# Side-chain replacements in a minibinder against HadC

The binder covers a surface of HadC, a (3R)-hydroxyacyl-ACP dehydratase subunit from Pseudomonadota, where an exposed β-strand edge runs beside helices and loops bearing aromatic, aliphatic and charged side chains.

Target sequence: MEIDRSLIGTSSDTWIVEVERGAIRRFAEAIGDDNPLWRDAEFARSQGYPDVIAPPSFPVSFVMPDIPPWWEGLDRKRFLAGEHGFSYTRPITVGDVLSCRMTLLDVTRKEGRSGSMDLMLQEVRGLDAEGRDVFAHRRTTVYRGLDSKVRGS

Starting binder sequence: QDNDPATKKLLKKYVEAGEKLTLKQLLGILKIKIKNETYGDPDENEEYLKIAEDQAKKAKVILSDKPNIFRIIFGKIN

The two are predicted to dock like this:
């Protein structure tokens, strides 16, 4: 099945992430990052932050409850990571309650030695409880194909 | 509001704390991503582990000239 380009500009449902101290610690441990900013509240405060903050890559750990519409019918074993960009108005901090939504920003096609592939440019935006922007996580997912045939229609 | 120089300095410091990603840390990030997106667990599936390892080896971490942006490029698409 090919990616449905008519879905460019559509979004997932909103989901809620409650940022807990233990989740930050487990993420930092899982990636082997011992920086005290993600471990020690007094250290973080001494550096000017309000409490333990999350590593800049932390949004990678946010799990959508349902797949977005533009993934439906795709073989997710063919997914590869492309570029991941993270932008912040402030660090994600223990106690944040974030409203997250992913949007399909663009789909581009590239031709490679093994056939065509599609690049899905996606963005997760997270808002605080007051509706203010906290982070944006731009993520390119590569839909790899060893066969350039287009299925359907 | 977010144009305050002190706030921009803290945010730049924060993003820079993420720039020192080792190969092990990049692999850890990829394992989490793969598990969440593909429903495959690299710790339980050799195919997904090999994908993660190959992408981590090719990854490049880029700080933007903007103080609030941090990028990881996991692969080349030529």
């Amino acid at each position: 099945m090919e990616i449905d380009r008519s879905l460019i500009g559509t979004s997932s449902d909103t989901w809620i992430v409650e940022v807990e101290r233990g989740a930050i610690r487990r993420f930092a441990e899982a990636i082997g990052d011992d920086n005290p900013l993600w471990r020690d509240a007094e250290f973080a405060r001494s550096q000017g932050y309000p409490d333990v903050i999350a590593p800049p890559s932390f949004p990678v750990s946010f799990v959508m409850p349902d797949i977005p519409p533009w993934w439906e019918g795709l073989d997710r074993k063919r997914f590869l990571a492309g570029e991941h960009g993270f932008s912040y108005t402030r660090p994600i901090t223990v106690g944040d309650v974030l409203s997250c939504r992913m949007t399909l920003l663009d789909v581009t096609r590239k031709e490679g030695r093994s056939g065509s592939m599609d690049l899905m440019l996606q963005e997760v935006r997270g808002l605080d409880a007051e509706g203010r922007d906290v982070f944006a996580h731009r993520r390119t997912t590569v839909y790899r194909g060893l066969d350039s045939k287009v299925r359907g229609s | 509001q977010d144009n305050d120089p002190a706030t921009k300095k803290l945010l730049k410091k924060y993003v820079e704390a993420g720039e020192k990603l080792t190969l092990k840390q990049l692999l850890g990030i990829l394992k989490i991503k793969i598990k969440n997106e593909t429903y495959g667990d690299p710790d339980e599936n050799e195919e997904y582990l090999k994908i993660a390892e190959d992408q981590a080896k090719k990854a490049k971490v880029i700080l933007s000239d903007k103080p609030n942006i941090f990028r990881i490029i996991f692969g080349k698409i030529n």

The 78-residue binder lays its first two helices across this surface and pairs its second strand with the target's strand edge. All structures and outcomes here are computed predictions, and none has been tested by experiment. Each round alters the incumbent, the best design so far, and is judged against it.

## Round 1: Gln55Ile and Asn68Ile

Binder Gln55, in the third helix, hydrogen-bonds to the backbone of target Ala81. Binder Asn68, just before the second strand, bonds to the backbone of target Tyr88 through both its backbone and its side chain. Following replacement of both with isoleucine, the complex shows impaired predicted binding, and the incumbent stays.

The isoleucines only graze the target. The lost hydrogen bonds probably explain the decline, although this round cannot separate the two positions.

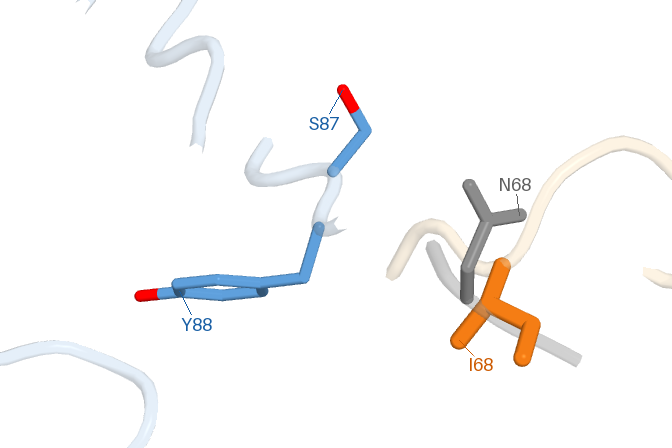
Binder Asn68Ile, with the old side chain gray, the new one orange, and target Ser87 and Tyr88 blue. The close-ups each come from a single predicted structure, whose polar contacts are dashed; a bond that most other predictions lack is treated as absent in the text.

## Round 2: Ile73Asn

Binder Ile73, in the second strand, rests against target Glu83. In mutant Ile73Asn, predicted target binding is enhanced, and the replacement is carried forward.

The asparagine makes only faint contact with target Gly82 and Glu83. A polar group may suit the acidic neighbor better, but no new bond explains the gain.

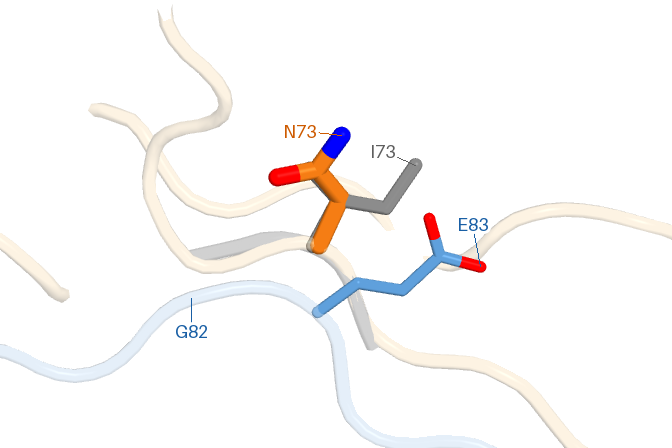
Binder Ile73Asn beside target Gly82 and Glu83.

## Round 3: Val15Phe

Binder Val15, in the first helix, just reaches target Pro56. In modelled binding, the Val15Phe variant is essentially unchanged, and valine stays.

The ring lies against target Pro56 and Tyr88, but neighboring binder residues lose packing with target Trp38, Tyr49 and Tyr88. The gains and losses may cancel.

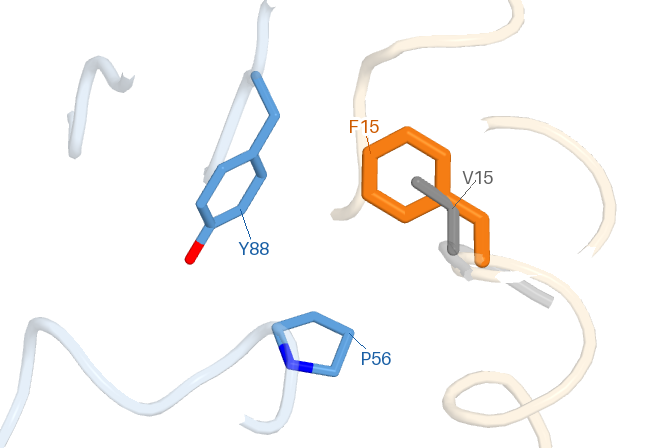
Binder Val15Phe with target Pro56 and Tyr88.

## Round 4: Ile32Lys

Binder Ile32, in the second helix, sits against target Phe27 and Ser61. Following Ile32Lys, the complex shows severely impaired predicted binding, and the incumbent stands.

The variant cannot be placed reliably on the target, so its contacts are unknown. A likely cause is the cost of burying a charge beside an aromatic ring without an acidic partner.

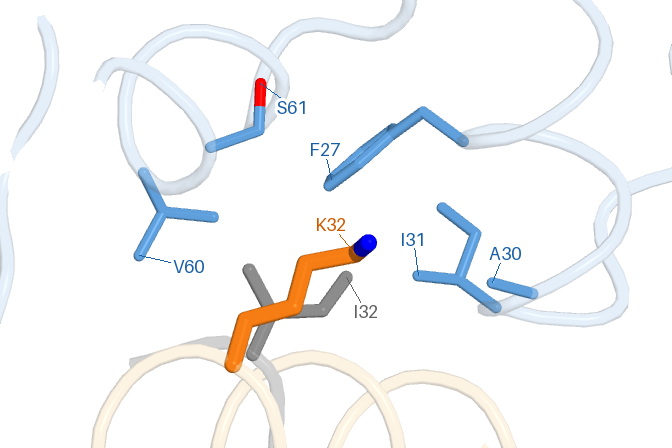
Binder Ile32Lys among target Phe27, Val60 and Ser61.

## Round 5: Arg71Tyr

Binder Arg71, in the second strand, forms a salt bridge with target Glu83 and touches Gly85. In mutant Arg71Tyr, computed binding is roughly preserved, and arginine is retained.

Tyrosine covers both target residues, while other contacts shift along the binder's strand and first helix. The salt bridge appears dispensable when an aromatic ring supplies packing instead.

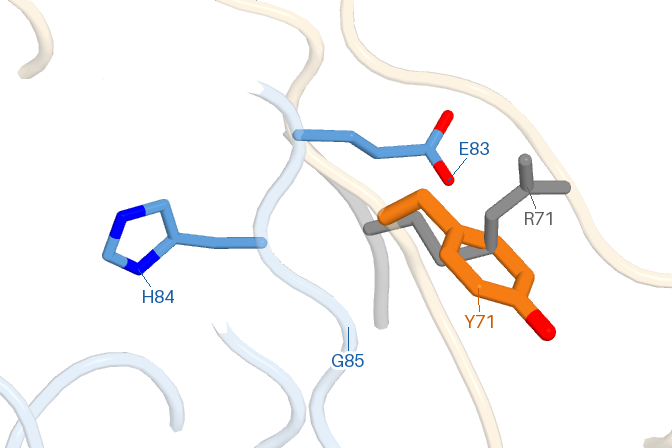
Binder Arg71Tyr alongside target Glu83, His84 and Gly85.

## Round 6: Glu37Asn and Asn68Val

Binder Glu37, in the second helix, contacts target Trp71 and forms a salt bridge with Arg139, while binder Asn68 bonds to target Tyr88. In predicted binding, the variant with Glu37Asn and Asn68Val is greatly impaired, and neither is kept.

No dependable arrangement of the complex emerges. The shorter, neutral asparagine cannot form the salt bridge, and valine may disturb strand pairing, but their shares of the loss are unknown.

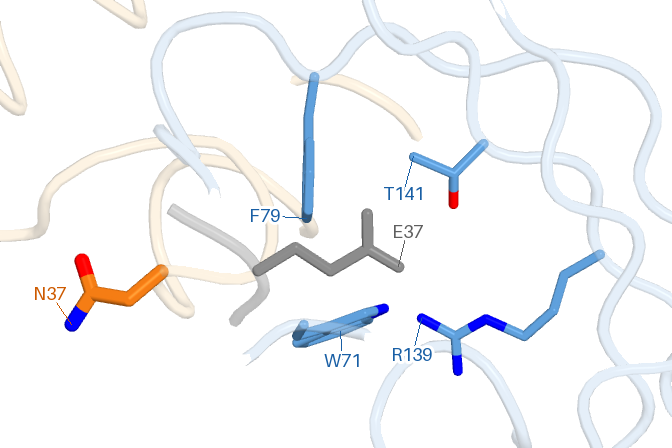
Binder Glu37Asn, laid onto the earlier design's pose, with target Trp71, Phe79, Arg139 and Thr141.

## Round 7: Ile32Ser

Serine now replaces binder Ile32, the partner of target Phe27 and Ser61. Following this replacement, the complex shows impaired modelled binding, and isoleucine remains.

Serine scarcely reaches target Phe27, Val60 and Ser61. Together with the lysine result, this suggests that the site needs nonpolar bulk, and that underfilling it costs less than introducing a long, charged side chain.

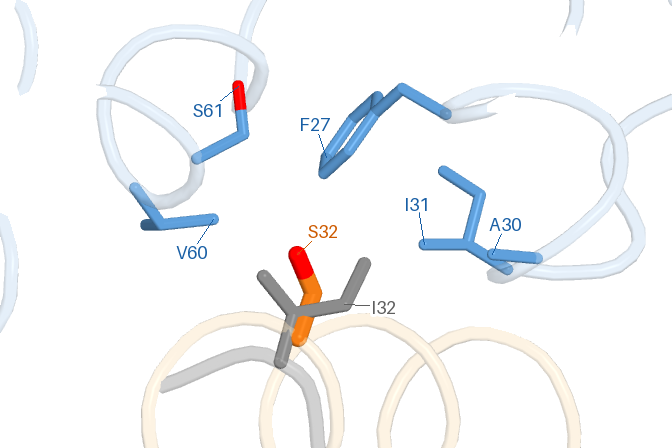
Binder Ile32Ser among target Phe27, Val60 and Ser61.

## Round 8: Ile29Gln and Asn36Met

In the second helix, binder Ile29 nestles among target Ile31, Ser57 and Val60, and binder Asn36 touches target Val63. In the mutant carrying Ile29Gln and Asn36Met, predicted binding is sharply diminished, and the pair is dropped.

The binder's position becomes too uncertain to assign contacts. A polar amide may be unwelcome in the largely aliphatic site, though the methionine could also be responsible.

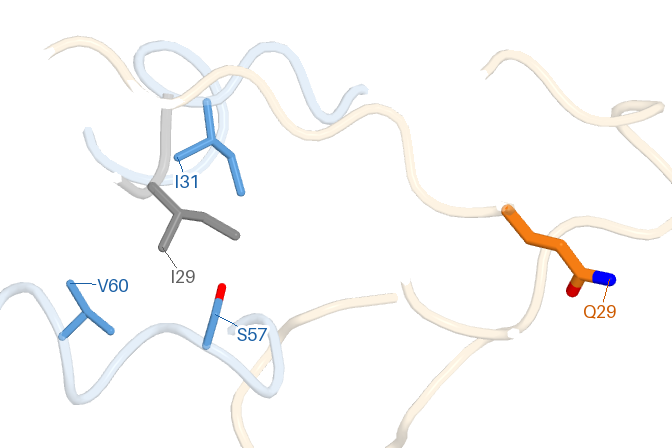
Binder Ile29Gln, laid onto the earlier design's pose, with target Ile31, Ser57 and Val60.

## Round 9: Gly75Leu

Binder Gly75, in the loop after the second strand, lightly brushes target Ala81. In computed binding, the Gly75Leu variant is improved, and it becomes the incumbent.

Leucine reaches target Val142. Covering this nonpolar surface from a position that previously had no side chain plausibly supplies the gain.

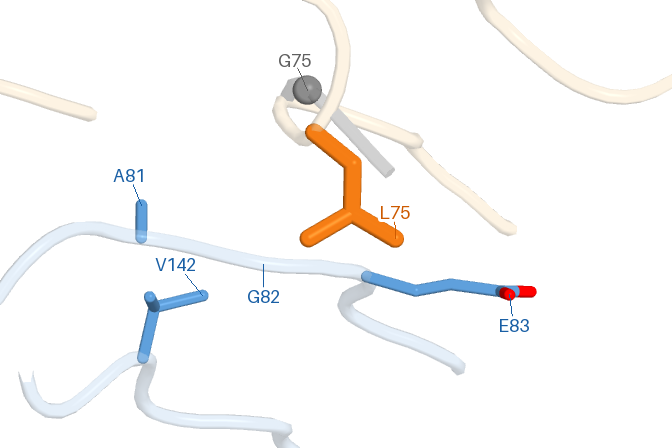
Binder Gly75Leu near target Ala81, Gly82, Glu83 and Val142.

## Round 10: Ala17Leu

Binder Ala17, in the first helix, meets target Trp38. Following Ala17Leu, the complex shows little change in predicted binding, so alanine stays.

Leucine meets the same ring, while hydrogen bonds to target Tyr49 and Gly32 disappear elsewhere. The extra bulk finds no new partner and seems to offer no net benefit.

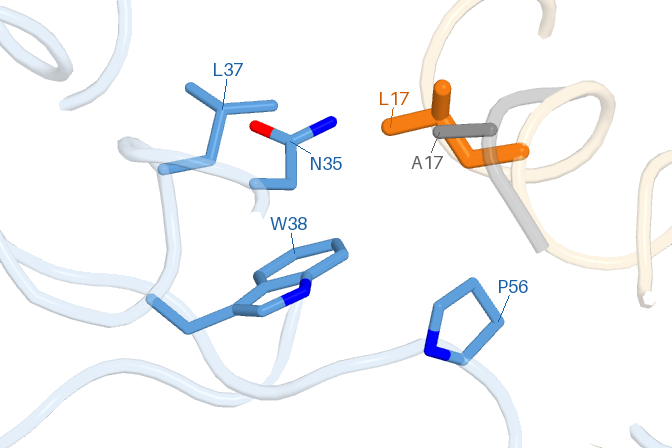
Binder Ala17Leu with target Asn35, Leu37, Trp38 and Pro56.

## Round 11: Asn68Met

Binder Asn68, hydrogen-bonded to the backbone of target Tyr88, is now replaced alone. In mutant Asn68Met, expected binding is diminished, and the incumbent holds.

Methionine only skims target Phe86 and Ser87, and even the backbone pairing with Tyr88 is lost. The side chain here may therefore help set the local backbone geometry.

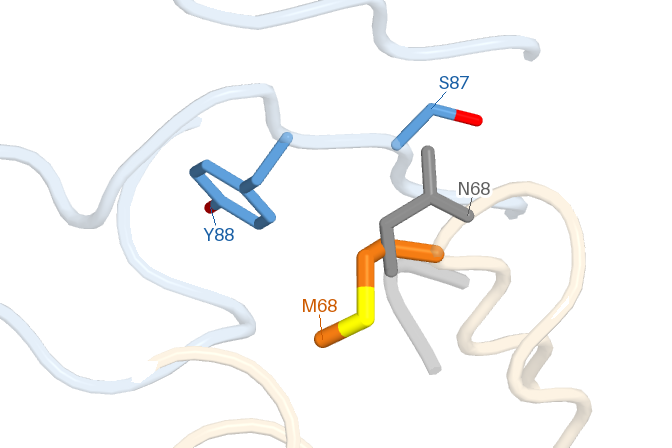
Binder Asn68Met beside target Ser87 and Tyr88.

## Round 12: Gln55Met

Binder Gln55 touches target Ala81 and hydrogen-bonds to its backbone. In predicted binding, the Gln55Met variant is impaired, and glutamine is kept.

Methionine lies against target Leu80 and Ala81 but cannot donate that bond, and packing apparently fails to compensate. Binder Lys33 also ends up near the like-charged target Arg139, which may add to the cost.

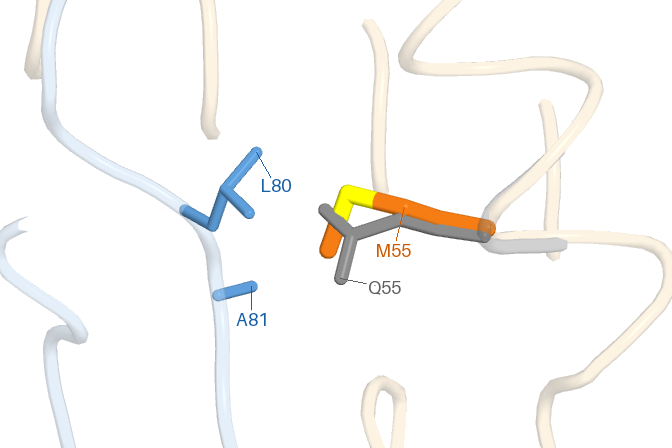
Binder Gln55Met with target Leu80 and Ala81.

## Round 13: Ile51Val

Binder Ile51, in the third helix, has marginal contact with target Leu80. Following Ile51Val, the complex shows practically unchanged computed binding, and the replacement is not adopted.

Valine's contact is equally marginal, so the removed carbon probably contributes little to the interface.

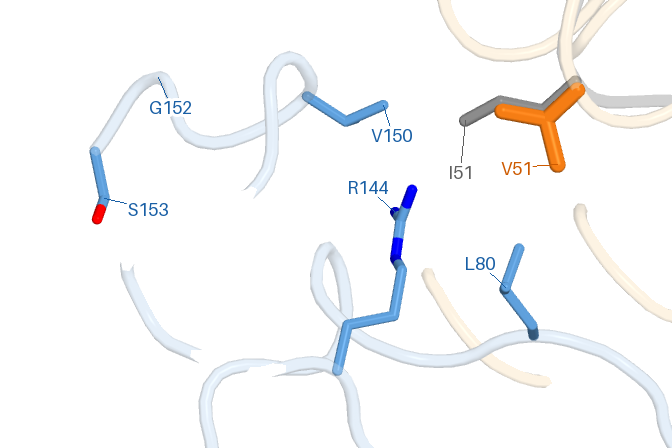
Binder Ile51Val near target Leu80, Arg144 and Val150.

## Round 14: Lys33Ile and Ile69Glu

Binder Lys33, in the second helix, lies against target Ala81 and His84. Binder Ile69, in the second strand, grazes target Phe86 and Ser87. In the mutant with Lys33Ile and Ile69Glu, predicted binding is greatly enhanced, and both are carried forward.

The new isoleucine contacts target Val60 and His84, and the glutamate settles against target Ser87. Binder Asn36 and Glu37 gain hydrogen bonds to target Val60 and Thr141, respectively. Removing a positive charge near target Arg139 may let the helix seat better, but neither replacement can be credited alone.

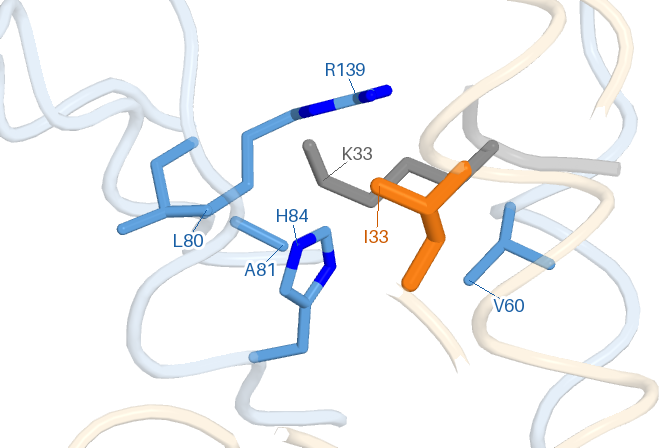
Binder Lys33Ile among target Val60, Ala81, His84 and Arg139.

## Round 15: Asn3Phe

Binder Asn3, in the amino-terminal loop, has no persistent target contact. In modelled binding, the Asn3Phe variant is about the same, and it is set aside.

Phenylalanine reaches target Thr89, but this peripheral contact may be too exposed to matter.

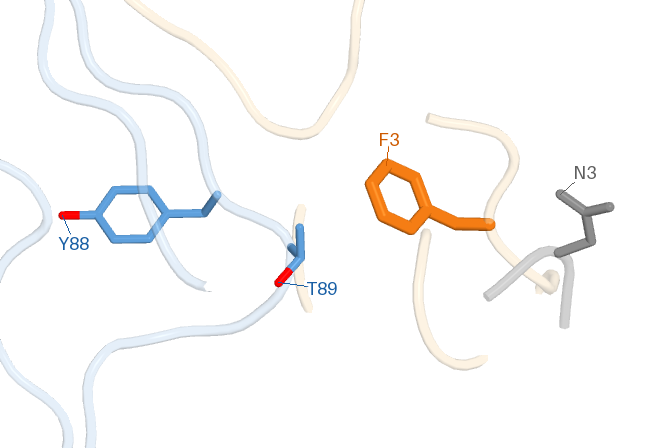
Binder Asn3Phe near target Tyr88 and Thr89.

## Round 16: Asn68Gln

Glutamine lengthens binder Asn68, the hydrogen-bonding partner of target Tyr88, by one carbon. Following Asn68Gln, the complex shows essentially unchanged predicted binding, and asparagine stays.

Glutamine trades the side-chain bond for packing against target Tyr88 but keeps the backbone pairing. Since isoleucine and methionine both lose that pairing, it seems to be the more important interaction.

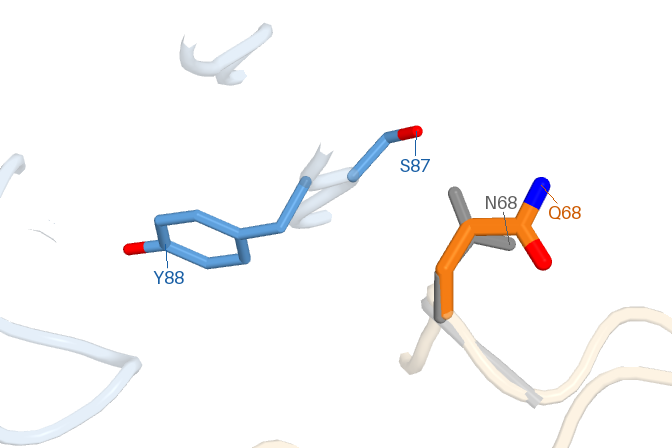
Binder Asn68Gln beside target Ser87 and Tyr88.

## The design with Lys33Ile, Ile69Glu, Ile73Asn and Gly75Leu

The best design in the series carries these four replacements and is predicted to bind far better than the start, with a confidently modelled interface.

Final binder sequence: QDNDPATKKLLKKYVEAGEKLTLKQLLGILKIIIKNETYGDPDENEEYLKIAEDQAKKAKVILSDKPNEFRINFLKIN

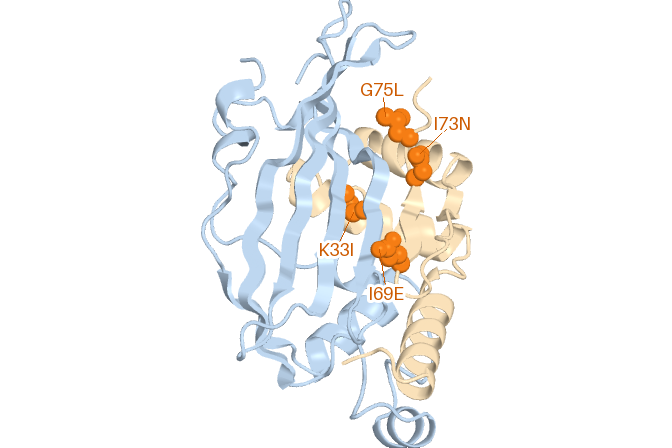
The final complex, with the target pale blue, the binder pale orange, and side chains that differ from the start as orange spheres.

## What HadC wants from a binder

The predictions favor backbone pairing between binder positions 68, 70, 72 and 74 and target Tyr88, Phe86, His84 and Gly82. They also favor isoleucine at binder position 32 against target Phe27, glutamine at 55 for the backbone of target Ala81, an amide at 68, asparagine at 73 and leucine at 75 against target Val142. Binder Ile33 and Glu69 are favored as a pair.

Binder Ile29 and the salt-bridging Glu37 appear worth keeping, although each is replaced only alongside another residue. Binder Tyr14 sits among target Trp38, Tyr49 and Tyr88, but its importance is untested.

The predictions argue against lysine or serine at binder position 32 and against nonpolar substitutes for the amides at 55 and 68. Extra bulk at binder positions 3, 15 and 17 brings no expected gain.